Substitutions in a minibinder against thiopurine S-methyltransferase

The target is thiopurine S-methyltransferase from Flavobacteriales.

Target sequence: MLDSTYWNNRYLSNETGWDIGHASPAIIEFFADKDKDAKILIPGCGNAYEGEVLHRQGFKNITLADFAEETKTNFLNRYEHFEPNQFHVGDFFELNGTFDYIVEQTFFCALAPSLREKYVFKMKELLHVEGKLVGLMFDAPMHIDHPPFGGSKEDYLALFGDHFGAVRIEKCQNSIPPRAGKELWIEIGHS

Starting binder sequence: MEFDDLTPEEQRELERLYGEFKEALRRFRAAREAGDKAEIEKAGPELMDALMREDDYYRLLRAQR

The two are predicted to dock like this:
Amino acid sequence: MLDSTYWNNRYLSNETGWDIGHASPAIIEFFADKDKDAKILIPGCGNAYEGEVLHRQGFKNITLADFAEETKTNFLNRYEHFEPNQFHVGDFFELNGTFDYIVEQTFFCALAPSLREKYVFKMKELLHVEGKLVGLMFDAPMHIDHPPFGGSKEDYLALFGDHFGAVRIEKCQNSIPPRAGKELWIEIGHS
Amino acid sequence: MEFDDLTPEEQRELERLYGEFKEALRRFRAAREAGDKAEIEKAGPELMDALMREDDYYRLLRAQR
């Protein structure tokens, strides 16, 4: 019988694994003391484990977004309590709305670097004036010609700093093991 | 599956697991506030484990329906 040590070691040995089957603790920690009525967008949500946990904790105003219809189907089969109309399938750059928080995890690194300024302008458009882009970005070079694409704290400060008045980027202290030492926590807002 | 659809035993266990998450969160935040690197390195994995236990139990309950 495989025990918890075996499974924990497999998670730790997965150096390229983006998905450990659970929500990132840094994101859940950030929201633990936030207003449950906050409007939250999670773009490029993939399996959307953070959306599931936050919704279960009382955050009912969550919009999930991904380009693949299969992602929505898989999520709703796993967590049928979520309102299907709050899961948007389509192009992130055509999404509309105004949000108090936008959660970044593994979406930015999946975008071609040529789209990074377009991402920044779209985040400005989607954020409420007091809203924050929060989450995790890689602090590592990663791949050049295919995702995940990397970056550094300096790259992100330059990219966001010309467009946002409040940019806070720090080493993440509670990354999941496969990403430990490779992540920055971001909090970015208009001012 | 709604919380109110669960048996009293299932409700109590989910509440217990959520309580463990909240306590792990308190310990992690206290360690970070104190700047205690050794305790951060211990409390971070413990917070992750608490989240995983709650998620795993919820998934078990769903699979039984």
């Amino acid at each position: 019988m495989l025990d918890s040590t075996y499974w924990n070691n497999r998670y730790l040995s997965n150096e390229t694994g983006w998905d450990i089957g659970h929500a990132s603790p840094a994101i859940i920690e950030f929201f633990a003391d936030k207003d449950k009525d906050a409007k939250i967008l999670i773009p490029g949500c993939g399996n959307a484990y953070e959306g599931e946990v936050l919704h279960r904790q009382g955050f009912k105003n969550i919009t999930l977004a991904d380009f693949a219809e299969e992602t929505k189907t898989n999520f709703l089969n796993r967590y049928e309590h979520f309102e299907p109309n709050q899961f948007h399938v389509g192009d992130f750059f055509e999404l509309n709305g105004t949000f108090d928080y936008i959660v970044e995890q593994t979406f930015f690194c999946a975008l071609a670097p040529s789209l990074r300024e377009k991402y920044v302008f779209k985040m400005k458009e989607l954020l409420h004036v007091e809203g924050k882009l929060v989450g995790l970005m890689f602090d590592a070079p990663m791949h050049i010609d295919h995702p995940p694409f990397g970056g550094s704290k300096e790259d992100y400060l330059a990219l966001f700093g010309d467009h946002f008045g409040a940019v806070r980027i720090e080493k993440c202290q509670n990354s999941i093991p496969p990403r430990a030492g490779k992540e920055l926590w971001i909090e970015i807002g208009h001012s | 599956m709604e919380f109110d659809d669960l048996t009293p035993e299932e409700q109590r266990e989910l509440e217990r697991l959520y309580g463990e998450f909240k306590e792990a969160l308190r310990r992690f935040r206290a360690a970070r506030e104190a700047g205690d690197k050794a305790e951060i390195e211990k409390a971070g994995p413990e917070l992750m484990d608490a989240l995983m236990r709650e998620d795993d139990y919820y998934r078990l309950l769903r699979a039984q329906r």

All structures and binding outcomes here are computed predictions, and none has been tested by experiment.

Variant 1. R59→M, in the binder's second helix, appears in the prediction to compromise binding. It replaces a positive charge with a flexible nonpolar side chain. Neither the starting design nor this variant has a reliable placement on the target, so the decline cannot be traced to a contact. The starting design remains the best design so far.

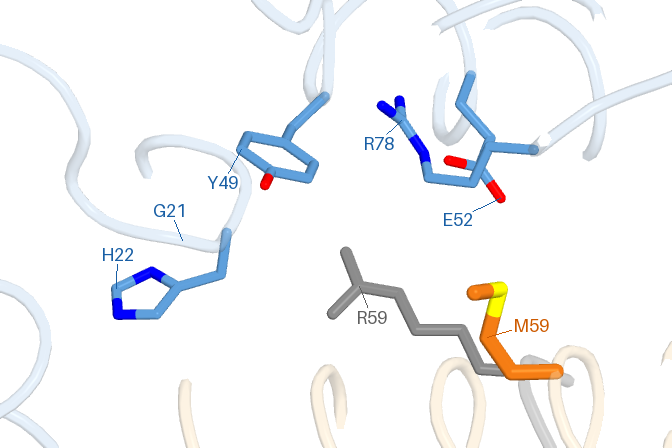
R59→M is shown near target H22, E52 and R78, with the old side chain in gray, the new one in orange and target residues in blue. Throughout, dashed lines are the polar contacts of just the one model drawn; only those that persist from model to model count as bonds in the text.

Variant 2. E54→D, also in the second helix, yields a binder that is predicted to grip the target about as firmly as the best design so far. The side chain keeps its negative charge and shortens by one carbon. The binding position stays uncertain, and the substitution is not adopted.

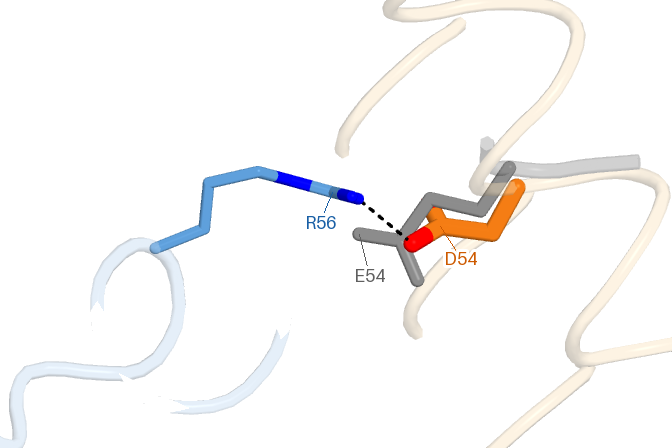
E54→D is shown with target R56.

Variant 3. R29→N, in the first helix, seems to hurt predicted binding. Asparagine lacks the charge and reach of arginine and is less suited to a helix, but without a settled pose these effects cannot be told apart. The binder keeps R29.

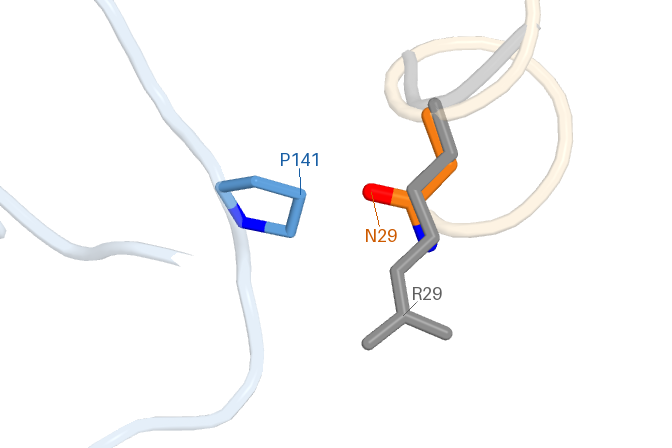
R29→N is shown with target P141, with the old binder superimposed on the new pose.

Variant 4. As modelled, Y58→A appears to be neutral. Removing a large aromatic ring from the second helix leaves the binder as poorly located as before, so the result says little about what the ring could offer in a defined interface. Y58 stays.

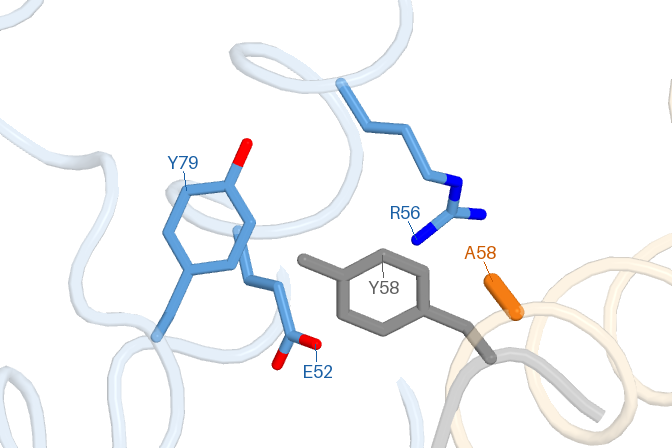
Y58→A is shown with target E52, R56 and Y79.

Variant 5. F28→R yields a binder expected to hold the target less firmly than the best design so far. A hydrophobic ring in the first helix becomes a charged group that is costly to bury. No dependable contacts are available to show whether that cost matters here, and F28 is retained.

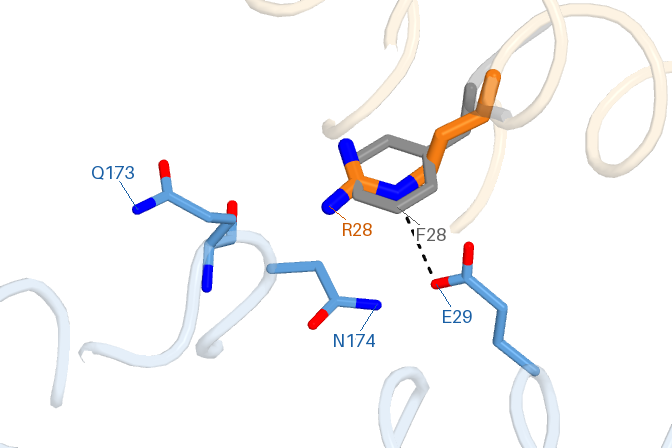
F28→R is shown with target E29, Q173 and N174.

Variant 6. M52→Q, in the second helix, seems to work against binding in the model. Glutamine is close to methionine in length but ends in a polar amide. The docking remains unresolved and offers no explanation, and the substitution is dropped.

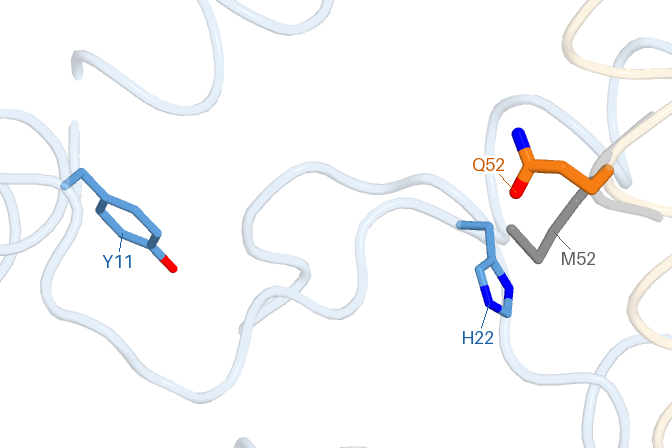
M52→Q is shown with target Y11 and H22.

Variant 7. According to the computation, L51→Y appears to weaken binding. It adds bulk and a hydroxyl group at an aliphatic position in the second helix. With no trustworthy pose on either side of the change, the cause is unknown. L51 is kept.

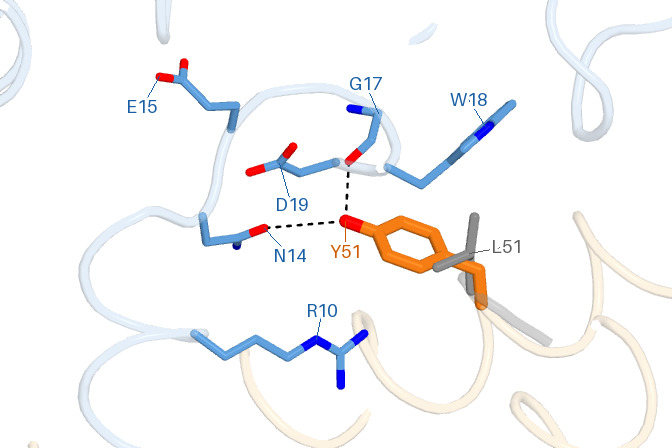
L51→Y is shown with target R10, W18 and D19, with the old binder superimposed on the new pose.

Variant 8. D56→N gives a binder with a looser predicted hold than the best design so far. This second-helix side chain keeps nearly the same shape and loses its negative charge. Its partners on the target, if any, cannot be identified, and the starting design still stands.

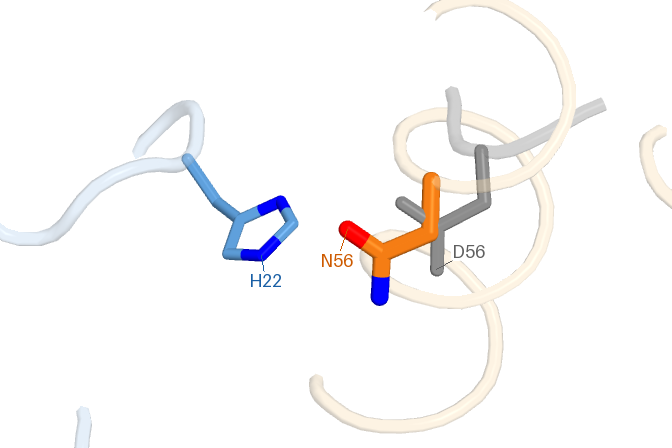
D56→N is shown with target H22.

Variant 9. M52→V seems to help predicted binding. Whereas the methionine design has no defined position, this variant settles onto the target, with V52 against target L2, Y6, W7 and H22. A compact nonpolar side chain plausibly suits this largely hydrophobic, aromatic patch and helps fix one orientation. This becomes the best design so far.

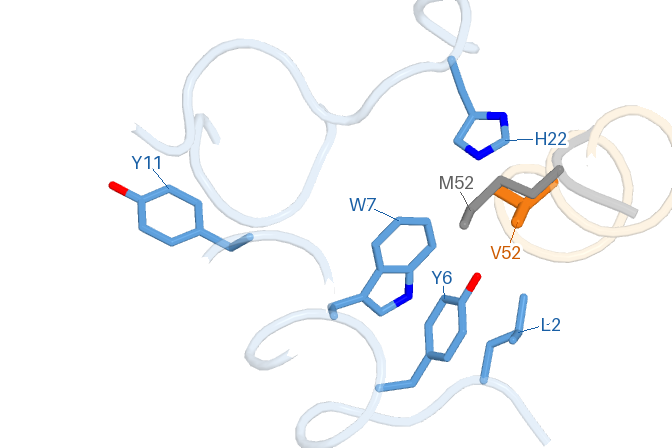
M52→V is shown with target L2, Y6, W7, Y11 and H22.

Variant 10. In the prediction, M48→I appears to impair binding. M48, one turn from V52 in the second helix, lies against target W7, I20, P25 and I176, and with isoleucine the pose becomes uncertain again. The two side chains are both hydrophobic, so shape is the likely issue: unbranched methionine can thread among these residues where the stiffer, branched isoleucine may not. M48 is retained.

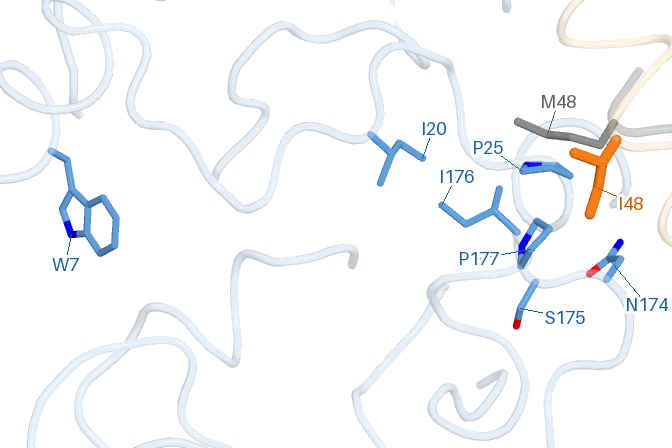
M48→I is shown with target W7, I20, P25 and I176.

Variant 11. V52→R yields a binder predicted to grip the target far less firmly than the best design so far. The valine contacts with target L2, Y6, W7 and H22 give way to a binder with no reliable position. The pose of this design probably depends on that patch, and a long charged side chain fits it poorly. V52 is carried on.

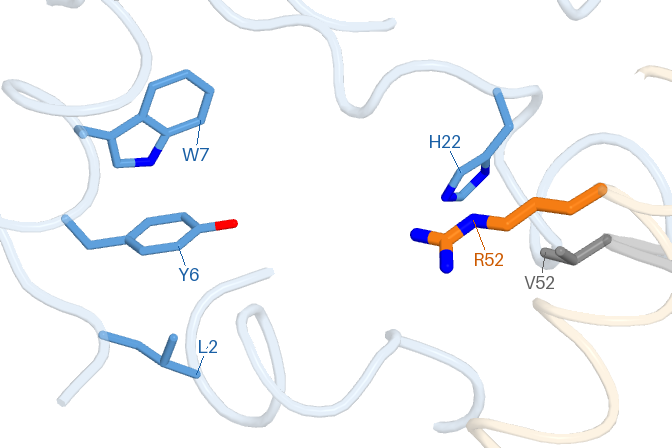
V52→R is shown with target L2, Y6, W7 and H22.

Variant 12. L25→V, in the first helix, seems to help modelled binding greatly. Leucine touches only target E29, while valine touches both E29 and A32. Binder R29 now also rests against target E29, though it comes close to the like-charged target K34, and binder Y58 meets target Y79. Meanwhile, binder V52 leaves target L2 and W7, and binder D56 loses a hydrogen bond to target Y6. The smaller side chain may let the first helix sit closer to the target helix bearing E29 and A32, reducing reliance on the target's N-terminal patch. This is the new best design so far.

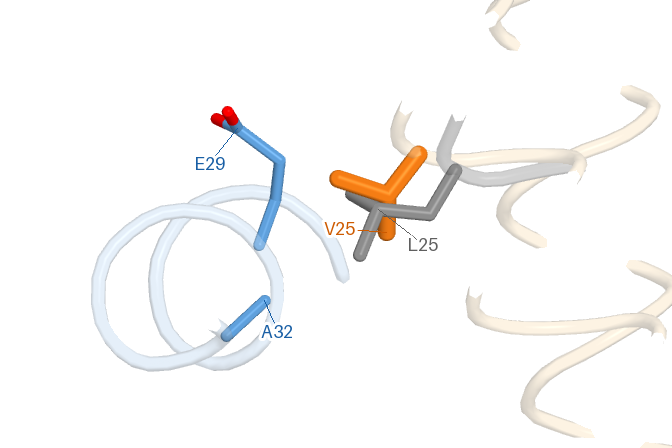
L25→V is shown with target E29 and A32.

Variant 13. As computed, E2→I, in the binder's N-terminal loop, appears to boost binding. Glutamate contacts and hydrogen bonds to target H81 alone, whereas isoleucine lies against target R56, Y79 and H81. Binder F21 also gains target A32, and binder D55 is no longer near the like-charged target E52. Binder M1 loses a backbone hydrogen bond to target H81, and binder Y58 parts from target Y79. Broader nonpolar contact with two rings and an arginine side chain seems to outweigh those losses. I2 is carried forward.

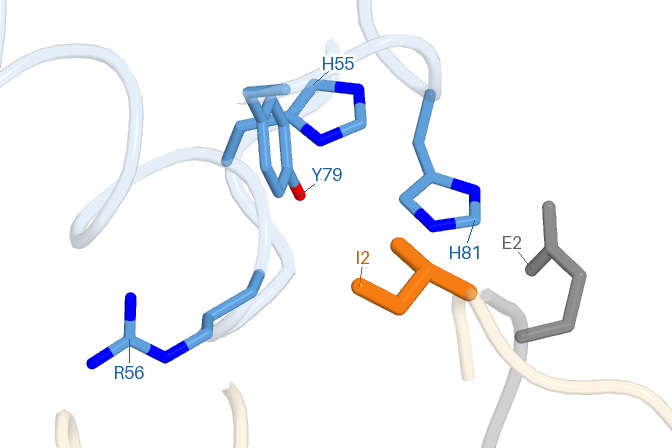
E2→I is shown with target H55, R56, Y79 and H81.

Variant 14. L47→R, in the second helix, yields a binder expected to grip less firmly than the best design so far. Arginine keeps leucine's contact with target E29 and adds a salt bridge to it, but the pose shifts. Binder Y18 gains contact and a hydrogen bond with target K36, and binder F21 reaches target E29. In exchange, binder F28 loses target E29 and Q173, and binder I2 loses target H81. The new ion pair apparently does not repay the disturbed packing, and L47 stays.

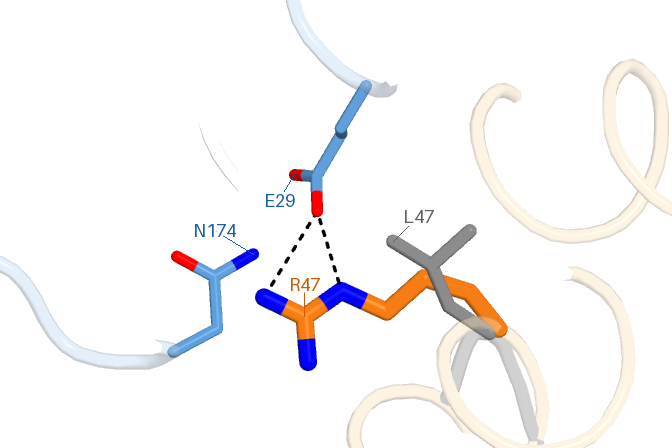
L47→R is shown with target E29 and N174, with the old binder superimposed on the new pose.

Variant 15. V25→N/D55→E seems to hurt predicted binding severely. In the first helix, N25 keeps target E29 but loses A32, and binder F21 loses A32 as well. In the second helix, E55 retains the aspartate's contact and hydrogen bond with target H22. It adds a contact with target V53 and a hydrogen bond to the backbone of target A23, but gives up the salt bridge to target R56. Either weaker nonpolar packing at A32 or the lost ion pair could account for the decline, and this variant does not separate them. Neither substitution is kept.

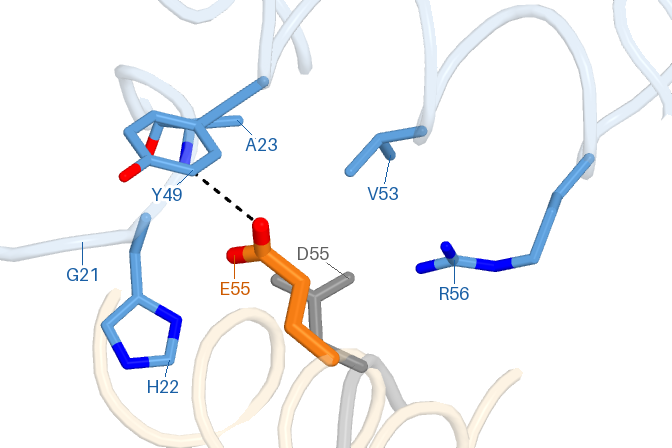
D55→E is shown with target H22, A23, V53 and R56.

Variant 16. In the model, E33→D/V52→R appears to improve binding. Binder position 33, in the first helix, has no stable target contact with either acid. V52 by now touches only target H22, and R52 has no lasting partner. Elsewhere, binder Y18 hydrogen bonds to target K36, binder K22 meets target A32, and binder E54 hydrogen bonds to target Q57. Binder I2 loses target Y79, and binder D55 loses its contact and hydrogen bond with target H22. The gain thus appears indirect and cannot be assigned to either substitution. Arginine is probably tolerated here, unlike in variant 11, because position 52 has already moved off target L2, Y6 and W7. Both substitutions are kept.

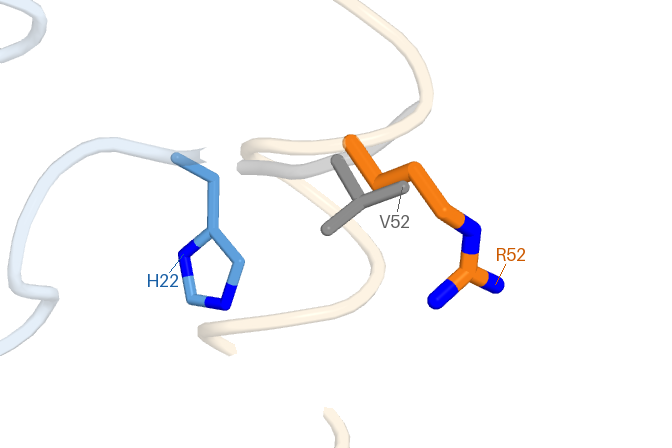
V52→R is shown with target H22.

Variant 16 is the best design overall. It differs from the start by E2→I/L25→V/E33→D/M52→R, has a confidently modelled interface, and is predicted to bind far better.

Final binder sequence: MIFDDLTPEEQRELERLYGEFKEAVRRFRAARDAGDKAEIEKAGPELMDALRREDDYYRLLRAQR

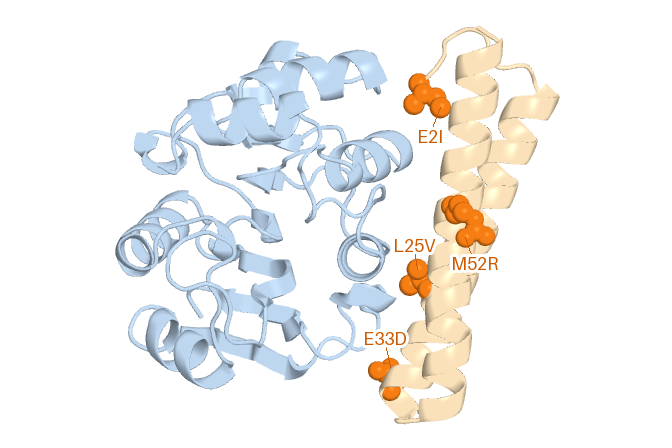
The final complex is shown with the target in pale blue, the binder in pale orange and the side chains that differ from the start as orange spheres.

For this target, the predictions favor nonpolar side chains covering the helix that carries target P25, I28, E29 and A32. Binder position 25 does best with compact valine against target E29 and A32. Around it, binder F21 meets target I28, A32 and Q57, L51 meets target P25 and I28, L47 meets target E29, and F28 spans target E29, Q173 and N174. Position 48 favors flexible methionine, which ends up against target P25, I176 and P177. At a second patch, formed by target R56, Y79 and H81, position 2 favors isoleucine over glutamate, and binder F3 and Y58 add aromatic contacts.

Polar side chains surround this core in the final model. Binder R29 pairs with target E29 and D33, and binder R32 with target E29. Binder D55, R59 and R62 form salt bridges with target R56, E52 and E80, respectively, while binder Y18 and E54 hydrogen bond to target K36 and Q57. Most of these pairings are not tested individually in a defined pose.

The predictions disfavor branching at position 48, arginine at position 47 despite its salt bridge, and the combination of asparagine at 25 with glutamate at 55. Position 52 favors a small hydrophobic residue while it faces target L2, Y6 and W7, and accepts a charge in the design where it has left them.